User: What chemical problem does this site on a thioredoxin domain-containing protein from Nitrospirota pose for a minibinder?

Target: MMKGHLFRTVVAMSLLLLVQSTQARAGPATATEDGRVRGRADAPITLIEYSDFTCGWCVKFFQATWPRLQAKYIDTGKVRFIYRDYPRADQGVGVEAAVAARCAGAQGRYWPMHDRLFSQGGRLDAGSFKGYAKAIGLDQTAFAKCFDERQYLESIFQDRQEANRWGFHGTPGFILTRTVGGPTEKEPAIAIPGAVPFEEFAEEIDRLLATGPRSQGEPTEPHGSTALAQNSQFIIH

Starting binder: MRRIDYDEYMRRLNESPFPRFRRRIVVRDGRTYYFNIILYDDDGRAAVEVVTDDGRIYYFEEPYRDLLR

Computed backbone of the complex, before any changes:
Amino acid sequence: MMKGHLFRTVVAMSLLLLVQSTQARAGPATATEDGRVRGRADAPITLIEYSDFTCGWCVKFFQATWPRLQAKYIDTGKVRFIYRDYPRADQGVGVEAAVAARCAGAQGRYWPMHDRLFSQGGRLDAGSFKGYAKAIGLDQTAFAKCFDERQYLESIFQDRQEANRWGFHGTPGFILTRTVGGPTEKEPAIAIPGAVPFEEFAEEIDRLLATGPRSQGEPTEPHGSTALAQNSQFIIH
Amino acid sequence: MRRIDYDEYMRRLNESPFPRFRRRIVVRDGRTYYFNIILYDDDGRAAVEVVTDDGRIYYFEEPYRDLLR
């Protein structure tokens, strides 16, 4: 019985397994485009909302503050706005609303669904989400499959874990930072806990716009610190 | 604790001159409740939003004294 010993010395062809040396993400505008970004992708300032579609404070922000923020900062290319999910419970209408918005986003219709959900607020009905999908012109079969399978549920709770890591204890919570260069030890992100008035957002945004990314060479800024603890809307217990 | 509806809760939220936000988590009878509390200074009452662990939402009015004790 012959067992053939096949020793093949494969001459190592120099297959150039070059890792691409080009870091395309060095550009500041390459934020994840998951359909949950509003405004110019390259806006110098990023505002992130961690929110629940059923929260009365989140509804107040959407109705009372958001229109002025959008007009002054988002529509003018100064701020890009990111929505992240922060459902207060693990199930029910708030979670289902988050799934519905994500499933609409899968069809390029995140913001139409987002805005419709907030117009309902605490009147959201568990049976209504497929009707909302129809009203905004979604593919009904694709939406129903995505929604009934809860395809985004893990990602929704990852957003909530991110909000918890910021130290938010309620909804809404906001992170304000430079789009390029992000938070640093010397210029940390600004956390805004709650639905504060427009003027408090505007103060922090205008300060960032005025100081620019190169302010590190200046003396300590007269306003010195993040505004987190000095905003009027947090509760410690 | 007196139950109120969503429209009354939102009216109080929008009209309060001194809104303060408080979150509280309570476990009772094996269920978890998530409280969002608006404290009114002017009339000694608070408006309360409660989310249960099954995702139902309730609205209440409660005297400050009961919340502080």

Model: The binder must cover a mixed surface without stranding its polar groups. The target offers an aromatic ring at W57, nonpolar side chains at V59, V196 and P197, glycine-containing loops, and positive charges at K60, R88 and R123. All structures and binding outcomes here come from computed models of the complex and its interface, not from measurements.

User: The first trial changes the binder by Y6H+Y9V+P19N+F21L. What happens?

Model: Y6 rests on target G121, G122 and R123, and Y9 grazes target G56. P19 and F21 meet target W57, with F21 also reaching target G170. Predicted affinity falls, and the binder cannot be placed reliably. Removing three aromatic rings and a proline may cost too much packing. The start remains the running best.

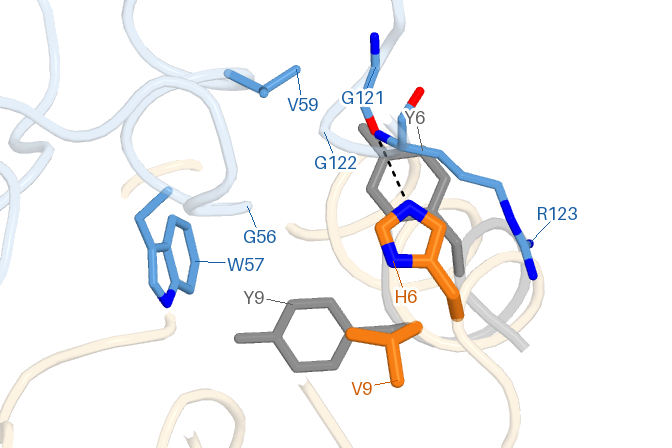
Y6H+Y9V near target G56 and G121 to R123, with old side chains gray, new ones orange and target residues blue. Only one of the repeated predictions is pictured each time, with dashes for its possible hydrogen bonds; only those that persist from model to model count as bonds in the text.

User: What about Y6E+R23H+I37W?

Model: Y6 lies on the target's G121 loop, R23 meets target H169, and I37 has no steady contact. This is a predicted loss. With no dependable pose, the cause stays unclear.

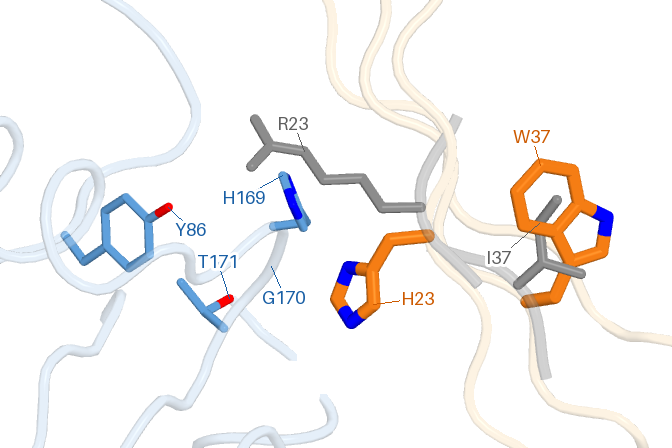
R23H+I37W near target Y86, H169, G170 and T171.

User: And L13F+D54G?

Model: L13, in the binder's first helix, fits against target G56, W57 and K60, while loop residue D54 skims target Q91 and G92. Predicted affinity falls sharply, and no trustworthy pose emerges. Phenylalanine may fit poorly, or glycine may loosen the loop.

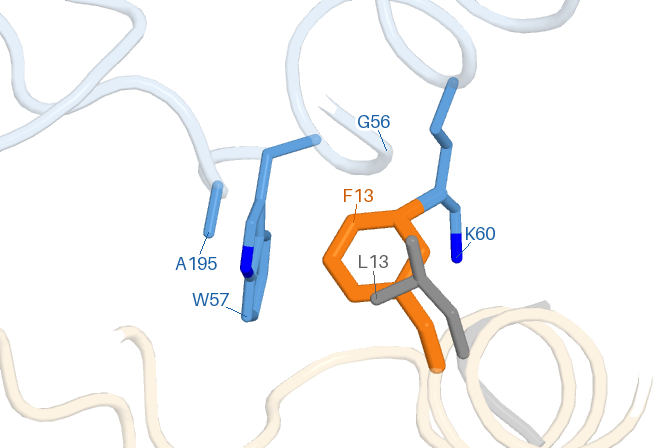
L13F beside target G56, W57 and K60.

User: How does I38D+D53E fare?

Model: I38, on the second strand, touches target W57, and D53 brushes target A89 to Q91. Predicted affinity rises, making this the running best. Both replacements keep those contacts, while L13 stops packing against target K60, so the contacts do not explain the gain.

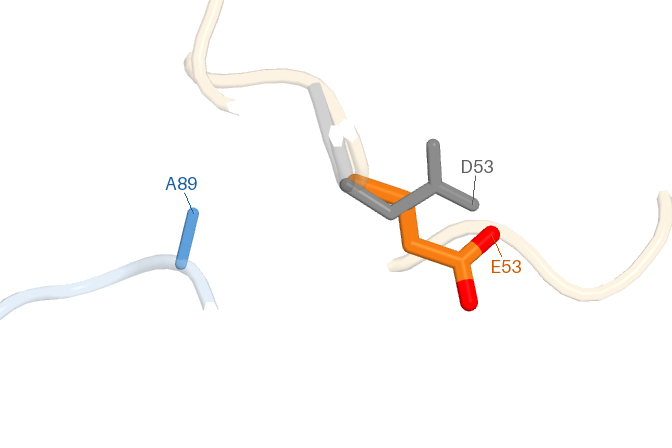
D53E beside target A89.

User: What does M10F+P17L+F18K do?

Model: Helix residue M10 covers target G56 and V59. In the following loop, P17 grazes target W57 and K60, and F18 lies against target K60 and A195 to P197. The predicted loss is large. F10 shifts to target V59, K60 and Q63, while L17 and K18 hold no steady contact. Uncovering the nonpolar patch probably contributes.

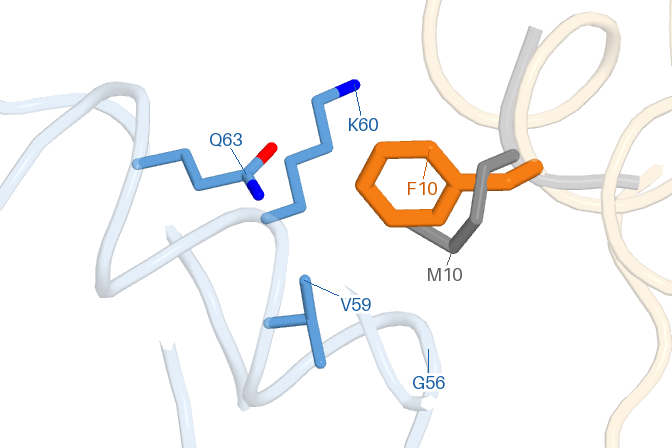
M10F among target G56, V59, K60 and Q63.

User: And P17K+F18Y+N36Y?

Model: P17 and F18 start with those same contacts, and strand residue N36 touches target W57. Predicted affinity is higher, and all three changes carry forward. Y18 rests on target P197, which K17 brushes, Y36 meets target R88, and R23 gains a hydrogen bond to target H169. Aromatic faces suit proline and arginine, so either tyrosine could help.

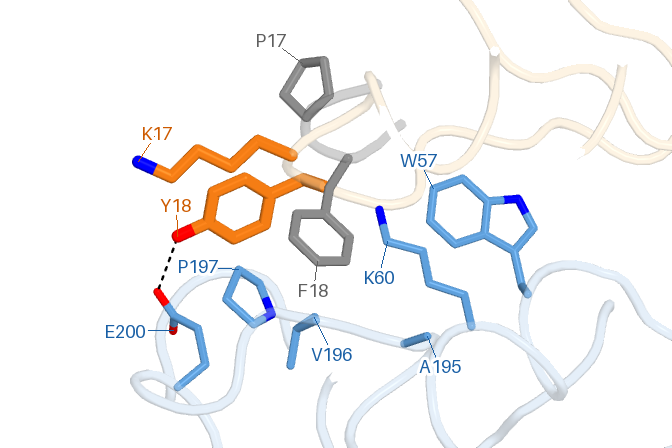
F18Y+P17K near target K60, P197 and E200.

User: What comes of S16A+P19F+I57A?

Model: S16 makes a backbone hydrogen bond to target K60, P19 covers target W57, A195 and V196, and I57 touches target T54. Predicted affinity is lower. F19 meets target W57 and F234, but A16 and A57 disengage, and binder V51 leaves target R88. Compact proline may seat this loop better.

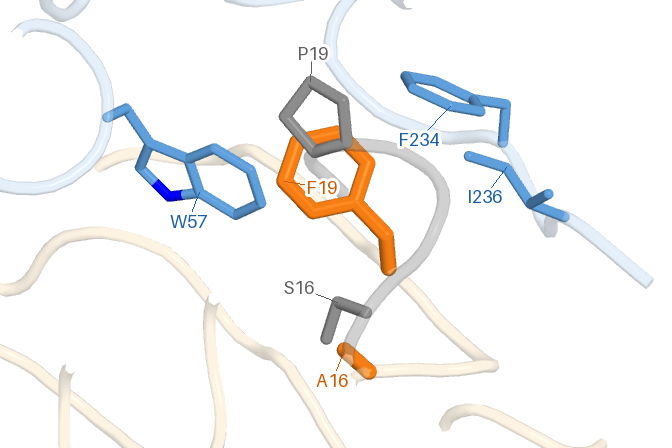
P19F+S16A near target W57, F234 and I236, with the old binder laid onto the new pose.

User: How about Y6F+N14L+D54L?

Model: Y6 hydrogen-bonds to the backbone of target G121 and G122, N14 skims target K60, and D54 rests on target Q91. Predicted affinity falls. L14 packs against target K60 and L54 against target Q91, while F6 still touches target G122 and R123 but makes neither hydrogen bond. The missing hydroxyl is a plausible cause, though not an isolated one.

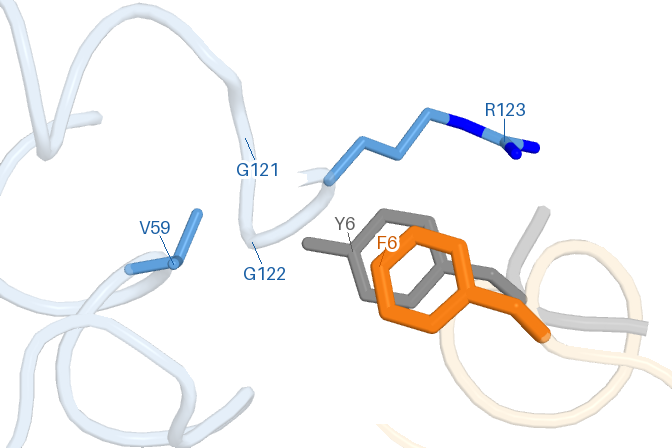
Y6F beside target G121, G122 and R123.

User: What happens with L13Q+S16F+R23G+D54H?

Model: L13 covers target G56 and W57, S16 bonds to target K60, R23 bonds to target H169, and D54 touches target Q91. A large predicted loss follows. H54 gains a hydrogen bond to target Q91, but Q13 leaves target G56, and F16 and G23 lose their predecessors' bonds. Y6 and M10 also shed contacts, suggesting a less well seated helix.

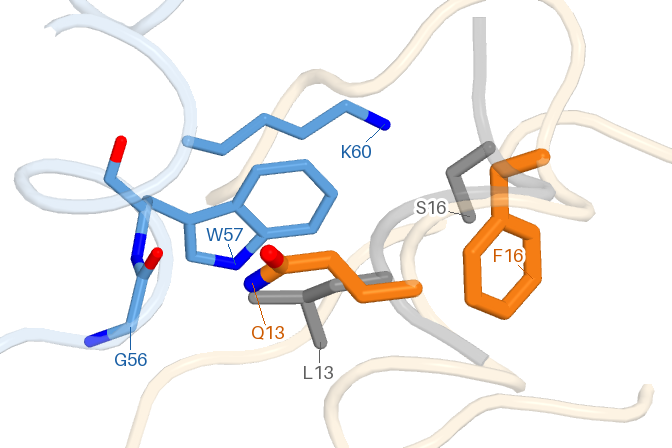
L13Q+S16F near target G56, W57 and K60.

User: And Y6D+N14Q+E49W?

Model: Y6 holds the target's G121 loop, N14 grazes target K60, and E49, on the third strand, forms a salt bridge with target R88. Predicted affinity is much lower, and the pose is uncertain. Giving up both the tyrosine ring and the charge pair may remove separate anchors.

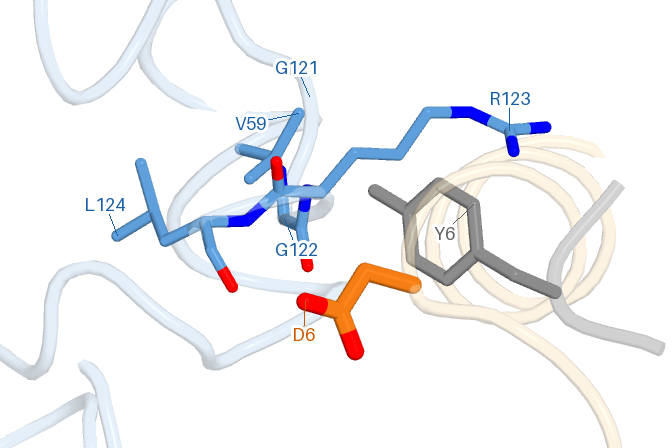
Y6D near target G121 to L124, with the variant laid onto the earlier design's pose.

User: What about L13M+N14L+K17R+R23M?

Model: L13 sits on target G56 and W57, N14 and K17 lightly touch target K60 and P197 respectively, and R23 bonds to target H169. The result is a predicted loss. M13 keeps leucine's contacts and L14 meets target K60, but R17 finds no steady partner and M23 packs without the hydrogen bond. The pose also shifts, which obscures the cause.

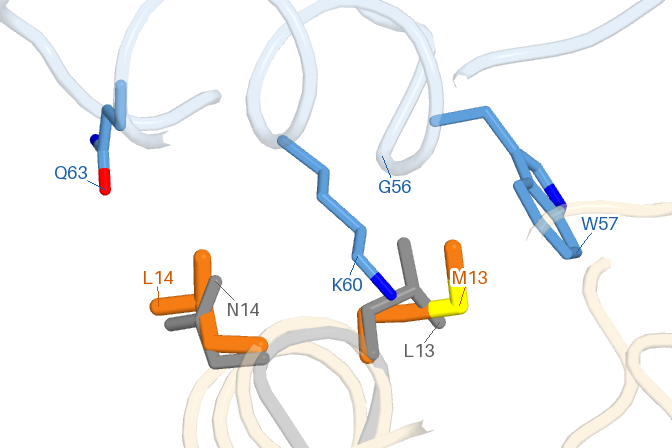
L13M+N14L near target G56, W57 and K60, with the old binder laid onto the new pose.

User: How does Y9L+L13D+E49L turn out?

Model: Y9 brushes target G56 and W57, L13 packs against both, and E49 pairs with target R88. Predicted affinity falls steeply, leaving no reliable placement. Burying a charge at position 13 while removing the salt bridge would plausibly be costly.

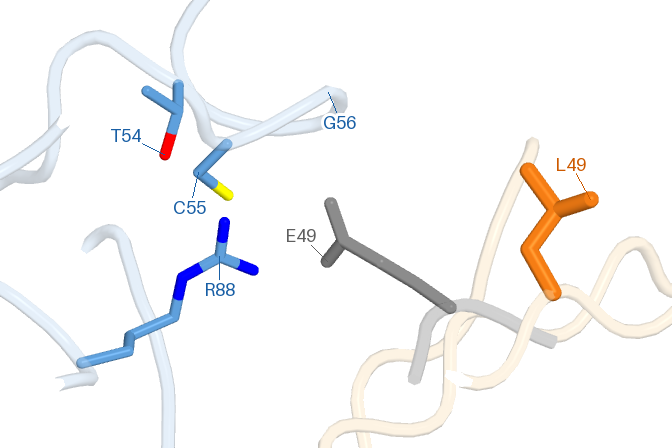
E49L near target T54, G56 and R88, with the variant laid onto the earlier design's pose.

User: And N14M+S16A+I25V?

Model: N14 skims target K60, S16 bonds to it through the backbone, and I25 has no steady contact. This brings a predicted gain and a new running best. M14 packs along target K60, A16 keeps the backbone bond, and K17 settles onto target P197, although R23 loses its hydrogen bond. Methionine may suit lysine's hydrocarbon stem, but leucine makes that contact in losing trials, so it guarantees nothing.

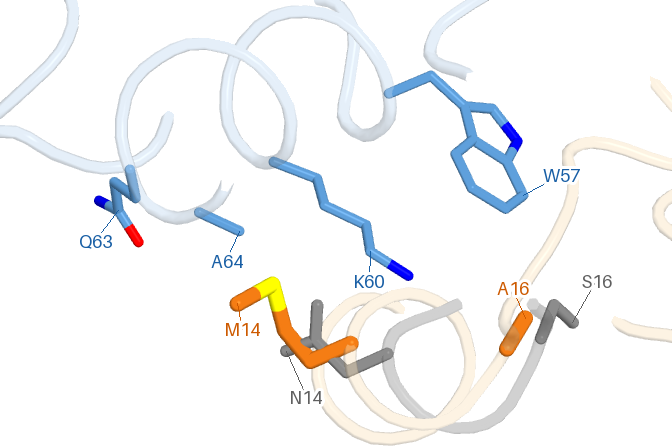
S16A+N14M near target W57, K60, Q63 and A64.

User: What does A16W+F21Y+E49D+E53V do?

Model: A16 bonds to target K60, F21 rests on target G170, E49 pairs with target R88, and E53 grazes target A89 to Q91. Predicted affinity is far lower. Yet W16 adds target W57, Y21 adds target P193 and G194, D49 keeps the salt bridge, and V53 bonds to the backbone of target D90. These contacts leave the loss unexplained.

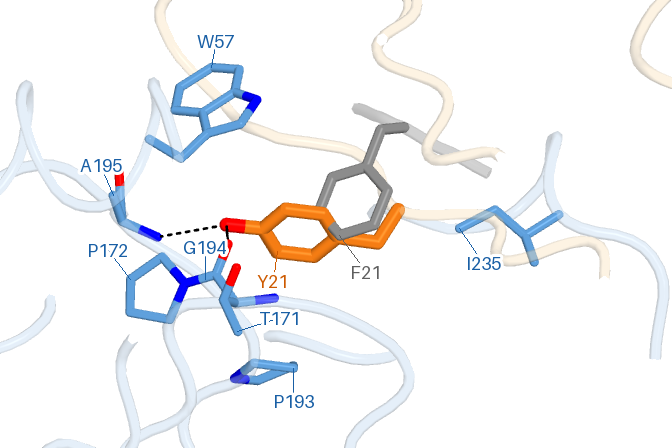
F21Y near target W57, P193 and G194.

User: And R20E+Y40V+R45I+R56D?

Model: Y40 brushes target W57, and none of the arginines steadily touches the target. Predicted affinity rises, and the changes are kept. V40 packs against target W57 and D54 now hydrogen-bonds to target Q91, while E20, I45 and D56 make no steady contact. Valine may fit more closely, or a more negative binder may suit the site's positive charges.

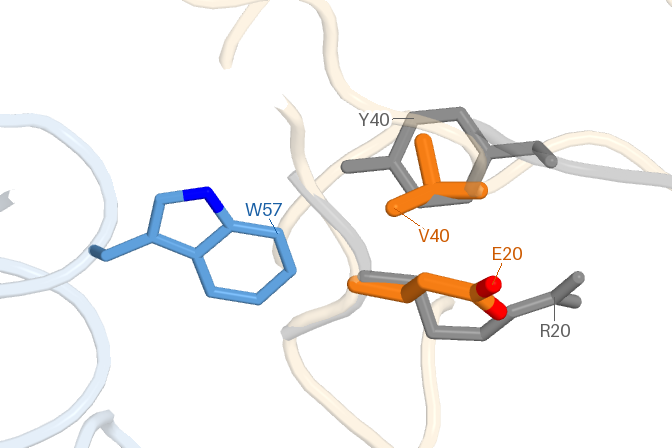
Y40V+R20E with target W57, the old binder laid onto the new pose.

User: Which design is best overall?

Model: That last one, whose predicted affinity is far higher than the start's and whose interface is confidently modelled.

Final binder: MRRIDYDEYMRRLMEAKYPEFRRRVVVRDGRTYYFYIDLVDDDGIAAVEVVTEDGDIYYFEEPYRDLLR

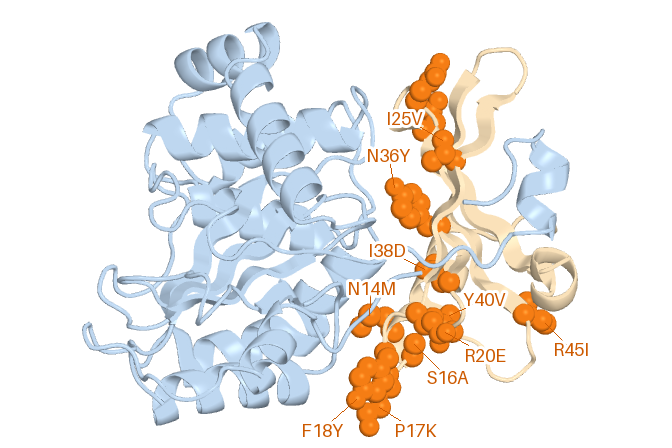
The final complex, with the target pale blue, the binder pale orange and side chains that differ from the start as orange spheres.

User: What does this target want from a binder?

Model: The predictions favor a helix with Y6 bonding to the backbone of target G121 and G122, acidic D7 pairing with target R123, and nonaromatic, hydrophobic M10, L13 and M14 covering the target from G56 to K60.

Around target W57 they favor compact P19 and V40, plus D38, which accepts a hydrogen bond from it in the final model. Y18 lies on target P197 and bonds to target E200. Target R88 takes a salt bridge from E49 and packing from Y36 and V51. F21, R23, D54 and I57 add contacts with target G170, H169, Q91 and T54 respectively.

Because the changes come in groups, single-position lessons remain inferences. Still, every trial replacing Y6, L13, P19, F21, R23, E49 or D54 gives a predicted loss. The predictions favor keeping those residues and a ring at 18, and avoiding bulky aromatics at 10, 13, 16 and 19.